# An antibody Fv against a bacterial YjbQ family protein

The starting design is an antibody Fv that lays its CDR-H3 loop along a strand of a bacterial YjbQ family protein.

Target: MDTQESNYFCELEIRSAKHSQFLSLTDKIEEEIQHRGWYDGLLHIFIPHTTAGITIQEDADPDVIKDILYVLDRIVPWHDPSYCHTEGNAAAHIKTALLGNSVHCNVKEGRLRLGRWQGIFLCEFDGPRTRKVQLTFLPFNK

Starting design: VH: QVQLVQSGAEVKKPGASVKVSCKASGYDFNYYYMHWVRQAPGQGLEWMGEIEASDGDTNYNEKFNTRVTMTRDTSTSTVYMELSSLRSEDTAVYYCVLVPIFSVGSPTDYWGQGTTVTVSS VL: DIQLTQSPSFLSASVGDRVTITCSASTSDGEDEWYQQKPGKAPKLLIYTTDELGSGVPSRFSGSGSGTEFTLTISSLQPEDFATYYCHQETDSTYTFGQGTKLEIK

Predicted starting complex, target first:
Amino acid sequence: MDTQESNYFCELEIRSAKHSQFLSLTDKIEEEIQHRGWYDGLLHIFIPHTTAGITIQEDADPDVIKDILYVLDRIVPWHDPSYCHTEGNAAAHIKTALLGNSVHCNVKEGRLRLGRWQGIFLCEFDGPRTRKVQLTFLPFNK
Amino acid sequence: QVQLVQSGAEVKKPGASVKVSCKASGYDFNYYYMHWVRQAPGQGLEWMGEIEASDGDTNYNEKFNTRVTMTRDTSTSTVYMELSSLRSEDTAVYYCVLVPIFSVGSPTDYWGQGTTVTVSS
Amino acid sequence: DIQLTQSPSFLSASVGDRVTITCSASTSDGEDEWYQQKPGKAPKLLIYTTDELGSGVPSRFSGSGSGTEFTLTISSLQPEDFATYYCHQETDSTYTFGQGTKLEIK
Repeated sequence: MDTQESNYFCELEIRSAKHSQFLSLTDKIEEEIQHRGWYDGLLHIFIPHTTAGITIQEDADPDVIKDILYVLDRIVPWHDPSYCHTEGNAAAHIKTALLGNSVHCNVKEGRLRLGRWQGIFLCEFDGPRTRKVQLTFLPFNK
Repeated sequence: QVQLVQSGAEVKKPGASVKVSCKASGYDFNYYYMHWVRQAPGQGLEWMGEIEASDGDTNYNEKFNTRVTMTRDTSTSTVYMELSSLRSEDTAVYYCVLVPIFSVGSPTDYWGQGTTVTVSS
Repeated sequence: DIQLTQSPSFLSASVGDRVTITCSASTSDGEDEWYQQKPGKAPKLLIYTTDELGSGVPSRFSGSGSGTEFTLTISSLQPEDFATYYCHQETDSTYTFGQGTKLEIK
């Protein structure tokens, strides 16, 4: 079954420019919610990649993302002689595993129900790449 | 509709500088990268660098790193590429390329019409 | 530094022919793309992410890749496919084009 043509499914293409980069998805997701008439329900957001993840984190102060990237790089260095992955990007896989590949958010009255400080971020760890982001809306039937 | 309009042709002498502008219209938000790509006569494409429209962050090809500067003016939706210490081998058509960060479905990019820069003694 | 070498540099073929252009990269870590450029025009994106069609690109174009090699195939050449084709790779914030393949229609 192909869900790409359903009104409740949308796939975005996101182009990262840097090796490691967090890209805010919040405004684009709000646009798609409005365009598609997604009013009340649960939004599932899935990253179908092994070297890019997703998180909900502070969007107001960009230094939070800077600090996250700094610490992730310090605890998961790009090079380590014990890595076995032959493609040489083991660190990107590990960082993705730490953050995960999906989040959920409530939609009420056509808006994401995020906390005041929250944004939704694509987390690139092996860029630049073109990445897919899958939005699946589960409406509350009434 | 997205449109990129570049500044007109330039004739320069060796050692001078050139500043090419690229005005974007029909694209709201600062959610794009602007790339610069040049093509010398009868030659292939050469990437020079990029600037992120939202924050002005730049990434330059190492070949040009000491001679190229990219800037933007968000109030006019215009990006600039300046190349200094010009040489005859810098004679080329210079393209700006708007690369959207987000697409629904298949992506595309938008190319300016090109600006011919001729460097001659 | 990334090097991209296209093969062949020139290709002459008839309408209806199957045409294949190969790009060899010095590294396999990049994201692979193909561009078409007609004389006097800016390039147009044909293939991104090795094998995905760009917006509005006819299905006779396809891409594939393995390791450091990736290919552009035109399954049934049309008169409007006369152009120069460039491979392109993005790696570690470095962007590189191949030298180009000029396709001439007999």

Numbering runs sequentially along each chain, with no antibody scheme. Every structure and change in binding here is predicted, not measured.

Heavy-chain I101 and S103 form backbone hydrogen bonds with target R15 and E13, while CDR-H1 and CDR-H2 meet target A17, K18, Q21 and D27. The light chain covers target E13, R129, T130 and K132. Each trial modifies the baseline, the best design so far.

## Contacts around the target strand

The first trial is heavy-chain Y33Q + light-chain Y48R. Y33 hydrogen-bonds to target Q21 and the R15 backbone and rests on A17; Y48 hydrogen-bonds to target E13 and lies against T130. Predicted binding strongly favors the baseline. The variant has no reliable placement. Flexible polar side chains may be poor substitutes for these rings, though either swap could be responsible.

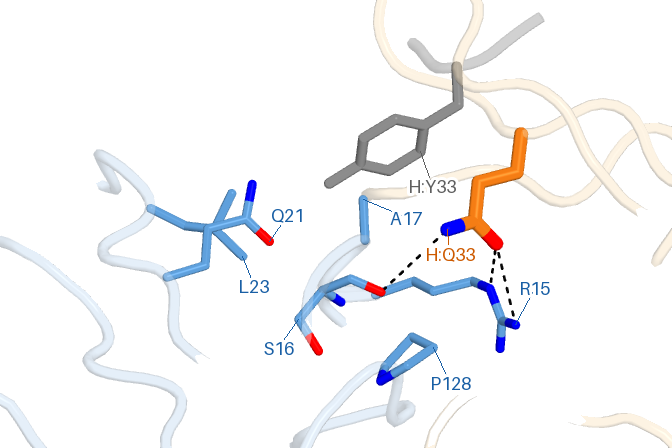
Heavy-chain Y33Q near target R15, A17 and Q21, with the old side chain gray, the new one orange and target residues blue. Throughout, dashed lines are the polar contacts of just the one model drawn; the discussion ignores those that don't recur across predictions.

Next comes heavy-chain Y33L + P100S + T108Y with light-chain E31Y. Besides Y33's contacts, this involves P100, which grazes target R15, T108, whose backbone bonds to R15, and E31, which engages target R129 and T130. This form is predicted to perform far worse than the baseline. It cannot be positioned with confidence, so the cause stays open, although Y33 is again replaced.

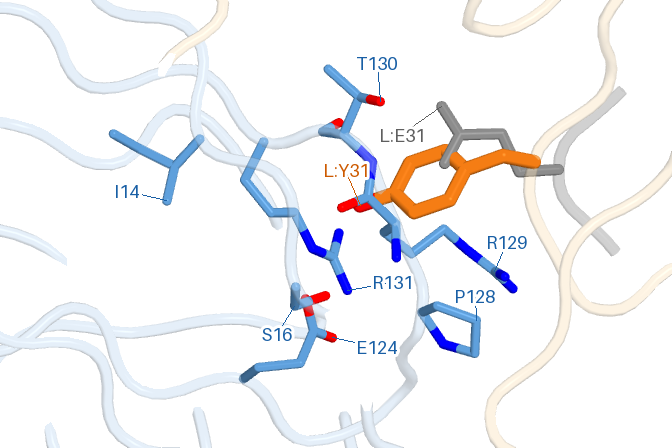
Light-chain E31Y, laid onto the earlier design's pose, near target R129 and T130.

## CDR-L3 and CDR-H3

Light-chain E90K reverses the charge of a residue that only brushes target P128. The modelled interaction strengthens, and this variant becomes the baseline. K90 hydrogen-bonds to target T130, despite lying near the positive R15. Elsewhere, heavy-chain G105 gains a backbone pairing with target E11, and light-chain T49 meets T130. The benefit may come partly from the loops settling differently.

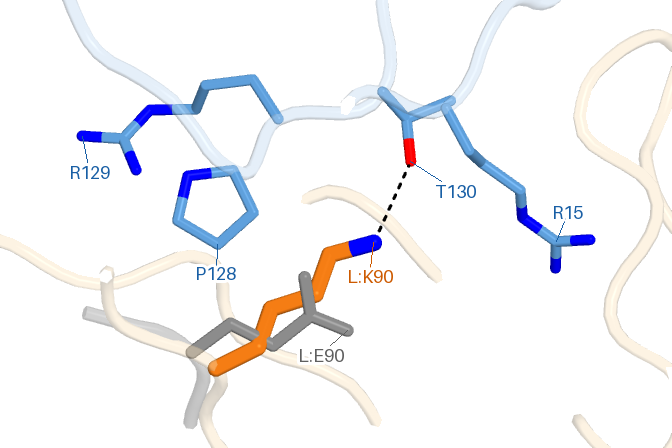
Light-chain E90K beside target R15, P128 and T130.

Heavy-chain F102Y + P107V changes a ring lying against target I14 and K28 and a proline resting on R15. Predicted affinity stands above the baseline's, and both swaps are carried forward. Y102 keeps the ring contacts, reaches target S24 and hydrogen-bonds to its backbone; V107 touches E13 as well as R15. The added hydroxyl and closer fit could each contribute.

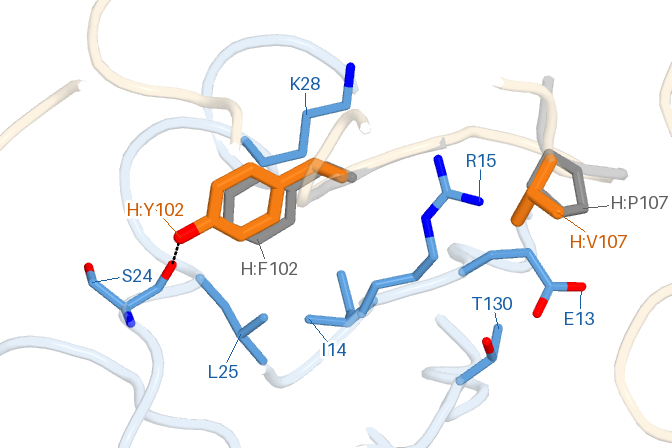
Heavy-chain F102Y + P107V among target E13, I14, R15, S24 and K28.

Light-chain D92E lengthens an acidic residue resting on target H19. Engagement likely remains steady, so the baseline stays. E92 meets the same histidine, and the extra reach apparently finds nothing new.

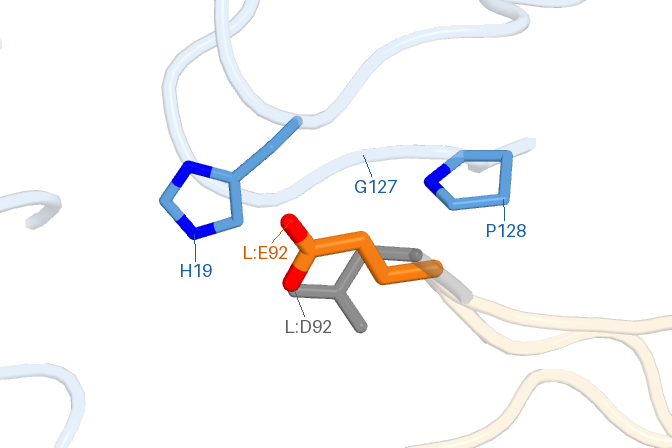
Light-chain D92E beside target H19.

Light-chain K90F replaces the lysine that now touches target P128 and hydrogen-bonds to T130. Binding is expected to be about the same, and K90 stays. F90 lies against R15 and P128. Light-chain E33 gains a salt bridge to R15, while heavy-chain V107 and T108 lose touch with it. With lysine and phenylalanine comparable, the earlier gain may owe more to removing glutamate than to adding positive charge.

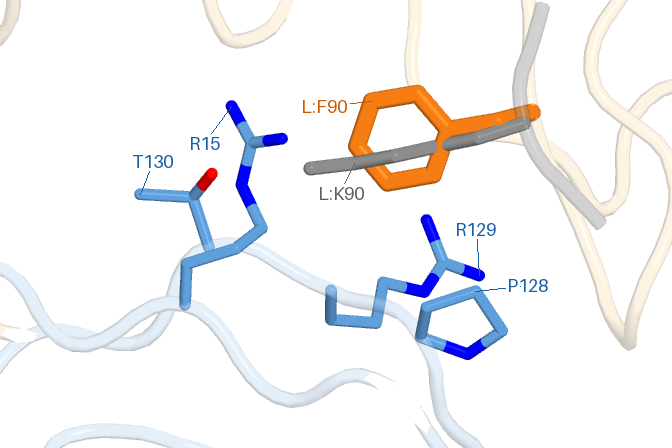
Light-chain K90F near target R15, P128 and T130.

## The rim and the central loop

The next trial joins heavy-chain Y31K + E52I with light-chain D29E + G30Y. Y31 hydrogen-bonds to target D27, and E52 skims Q21; D29 bonds through its backbone to target R129, which G30 grazes. The predicted advantage goes to the variant, which becomes the baseline.

K31 only brushes D27, I52 lightly touches K18 and Q21, and Y30 has no lasting contact. E29 keeps the backbone bond and meets target E87, despite their shared charge. Heavy-chain Y33 gains contact with target S16, while light-chain E31 loses part of its hold on T130. These contacts do not clearly explain the gain, and no single swap can be credited.

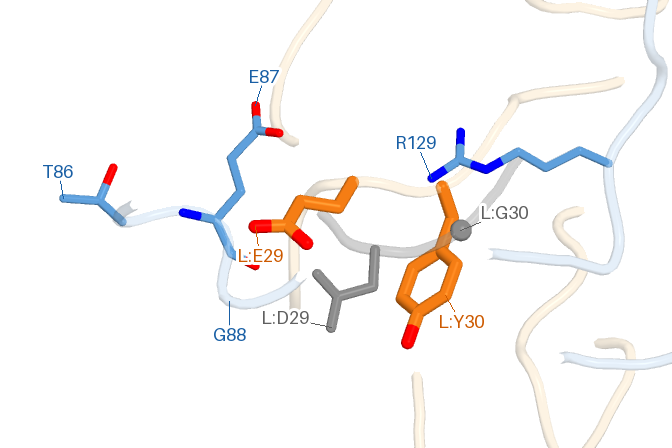
Light-chain D29E + G30Y near target E87 and R129.

Light-chain Y95A removes a ring in faint contact with target A17 and P128. In the prediction it performs on a par with the baseline, which is retained. A95 makes no persistent contact, and light-chain Y48 no longer lies against target E13. The ring at 95 seems to contribute little.

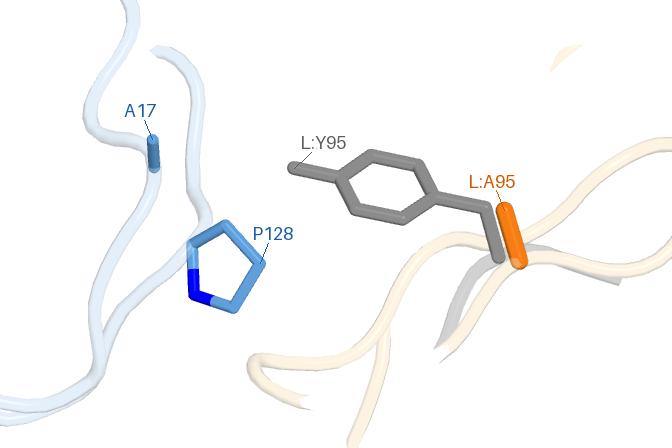
Light-chain Y95A near target A17 and P128.

Heavy-chain P100L + I101L comes with light-chain E31A + Y48E. Both heavy-chain residues now bond to target R15 through their backbones; E31 engages R129 and T130, and Y48 holds E13 and T130. The computed interaction is greatly weakened, and no dependable pose emerges. Losing proline may loosen CDR-H3, and E48 may repel target E13, but these effects cannot be separated.

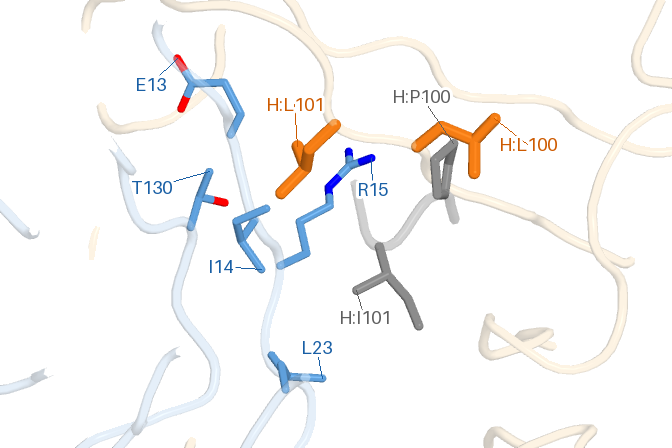
Heavy-chain P100L + I101L, laid onto the earlier design's pose, near target I14, R15 and L23.

Heavy-chain I52L rearranges the side chain that lightly touches target K18 and Q21. Predicted affinity falls below the baseline's. L52 has no stable contact, and heavy-chain Y33 loses target S16. Since that contact arrived in the trial that introduced I52, isoleucine's branching close to the backbone may help position Y33.

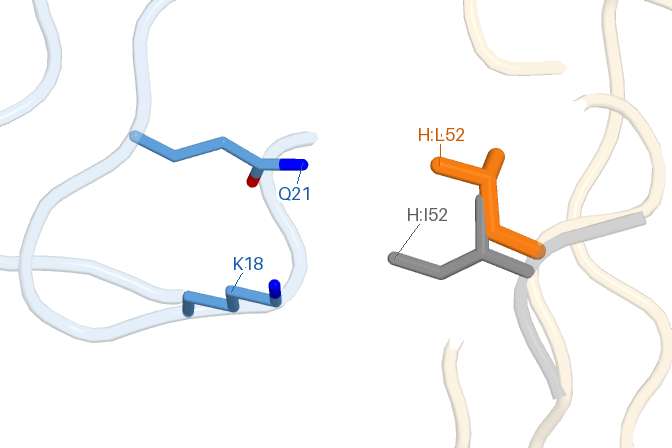
Heavy-chain I52L near target K18 and Q21.

Heavy-chain S54E + light-chain S93Y alters two serines with no sustained target contact. Engagement likely holds level, and neither swap is kept. The new side chains also fail to engage, presumably because they sit outside the interface.

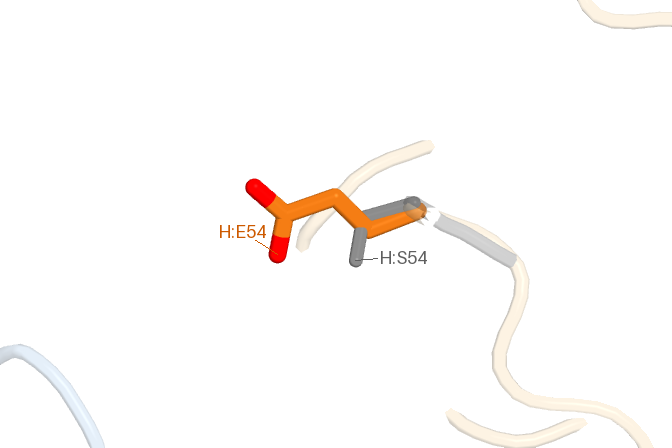
Heavy-chain S54E, with no target residue close enough to draw.

Heavy-chain V99I + Y102F is paired with light-chain D92L + Y95F. V99 rests on target R15, Y102 on I14, S24 and K28, and D92 on H19; Y95 skims A17 and P128. These swaps should make binding far weaker, by prediction. I99 and L92 keep their partners and F95 still grazes P128, but F102 loses S24 and its hydrogen bond. Light-chain E29 also loses its bond to target R129. The missing hydroxyl at 102 is a plausible contributor, though it is not tested alone.

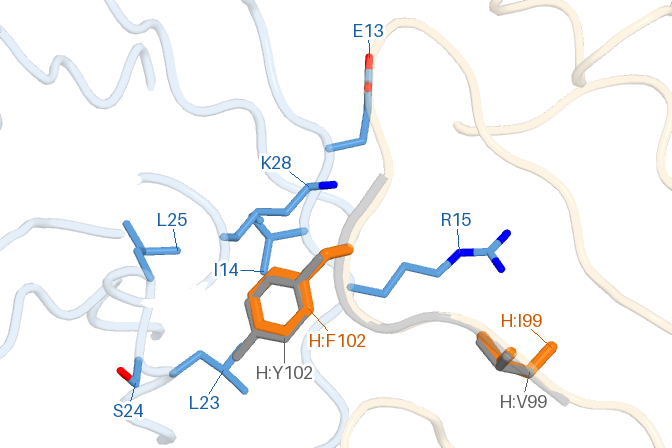
Heavy-chain V99I + Y102F near target I14, R15, S24 and K28.

## The CDR-H3 tip and its neighbors

Heavy-chain S106G trims a residue that grazes target E13. Predicted binding is a tie, so S106 stays. G106 remains in faint contact, although the bonds to target E11 and R129 and the contact with H19 disappear. Those interactions may be individually modest.

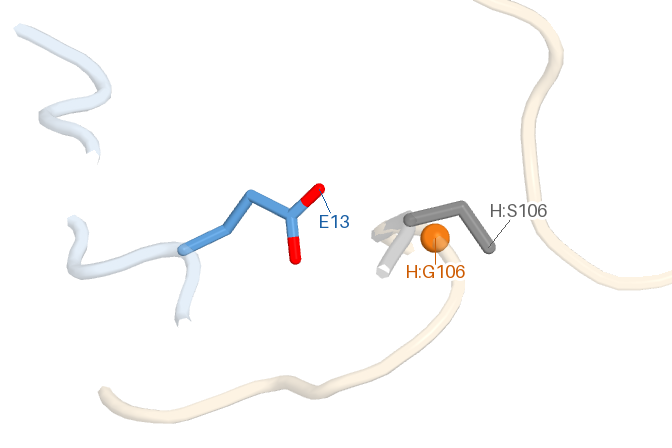
Heavy-chain S106G beside target E13.

Light-chain Y48F removes the hydroxyl from the ring that hydrogen-bonds to target E13 and lies against T130. It is predicted to match the baseline, which stands. F48 only skims both residues, suggesting that this hydrogen bond is dispensable when the ring remains.

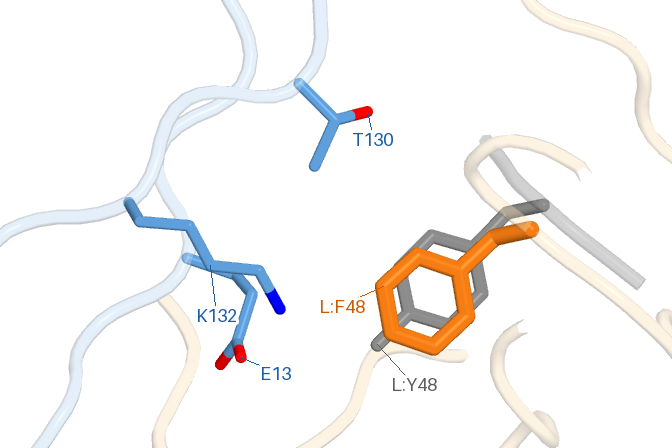
Light-chain Y48F near target E13, T130 and K132.

Heavy-chain Y33R + P100S + S106G is combined with light-chain Y48F. Y33 covers target R15 through A17, P100's backbone bonds to R15, S106 grazes E13, and Y48 holds E13 and T130. The modelled interaction weakens sharply, with no trustworthy placement. Because S106G and Y48F are each tolerated alone, suspicion falls on Y33R and P100S. Arginine near target R15 and K18 could be repelled, and serine could relax the loop.

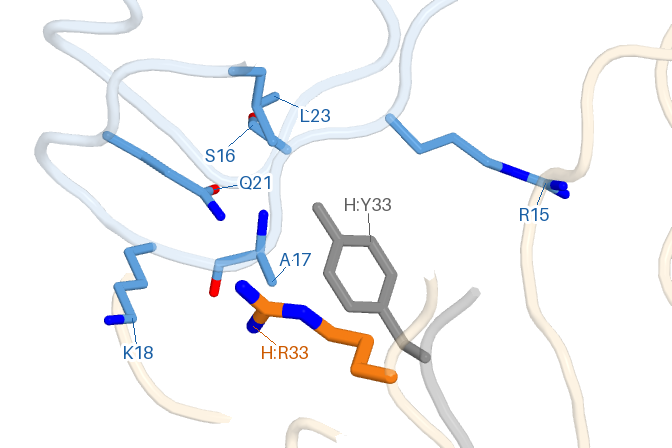
Heavy-chain Y33R, laid onto the earlier design's pose, near target R15, A17 and K18.

Heavy-chain Y102I + S103V + V104F comes with light-chain E29A. Y102 holds target I14, S24 and K28, S103 pairs with E13, and V104 brushes the area around L12 and E32; E29 meets E87 and R129. Predicted affinity stands far below the baseline's.

I102 touches target L12, I14, L25 and K28, V103 keeps the backbone pairing, and F104 lies against C10, L12, K28 and E32. Light-chain Y30 gains bonds to target N89 and D126. However, A29 disengages, and the bonds to S24 and E11 vanish. Added nonpolar contact apparently fails to offset the disturbed fit.

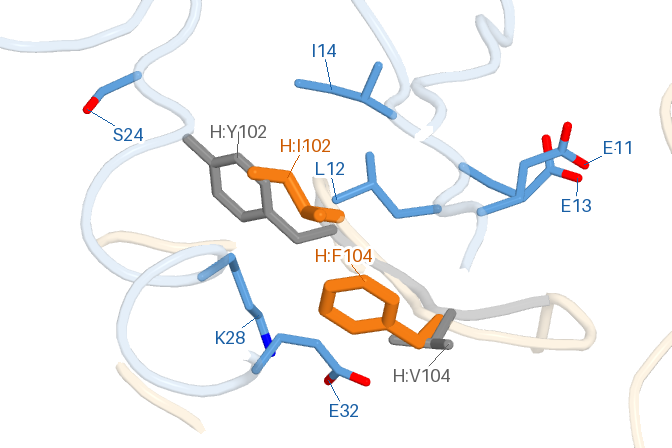
Heavy-chain Y102I + V104F among target L12, I14, S24, K28 and E32.

## The whole interface

The best design carries heavy-chain Y31K + E52I + F102Y + P107V and light-chain D29E + G30Y + E90K. It is predicted to bind far better than the start, with a confidently modelled interface.

Final design: VH: QVQLVQSGAEVKKPGASVKVSCKASGYDFNKYYMHWVRQAPGQGLEWMGEIIASDGDTNYNEKFNTRVTMTRDTSTSTVYMELSSLRSEDTAVYYCVLVPIYSVGSVTDYWGQGTTVTVSS VL: DIQLTQSPSFLSASVGDRVTITCSASTSEYEDEWYQQKPGKAPKLLIYTTDELGSGVPSRFSGSGSGTEFTLTISSLQPEDFATYYCHQKTDSTYTFGQGTKLEIK

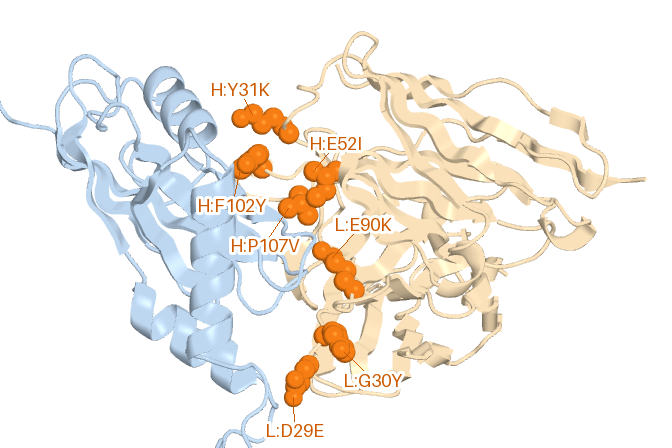
The final complex, with the target pale blue, the binder pale orange and side chains that differ from the start as orange spheres.

The predictions favor a CDR-H3 whose backbone pairs with target E11, E13 and R15 through heavy-chain G105, S103 and I101, with compact nonpolar V99 and V107 against R15. They favor tyrosine at heavy-chain 102, reaching target S24, and isoleucine over leucine at 52. Heavy-chain Y33 and P100 are best preserved: every variant replacing either fares far worse, though always alongside other swaps.

The acidic heavy-chain D57 and light-chain E52 pair with target K18 and K132, and light-chain E31 meets R129 and T130, but none is tested alone. Light-chain 90 does better with lysine or phenylalanine than glutamate. Light-chain 48 accepts tyrosine or phenylalanine, whereas charged residues there appear only in variants predicted to be much weaker. The predictions give no reason to enlarge residues outside the interface, and they caution against trading the CDR-H3 tip's hydrogen bonds for nonpolar bulk.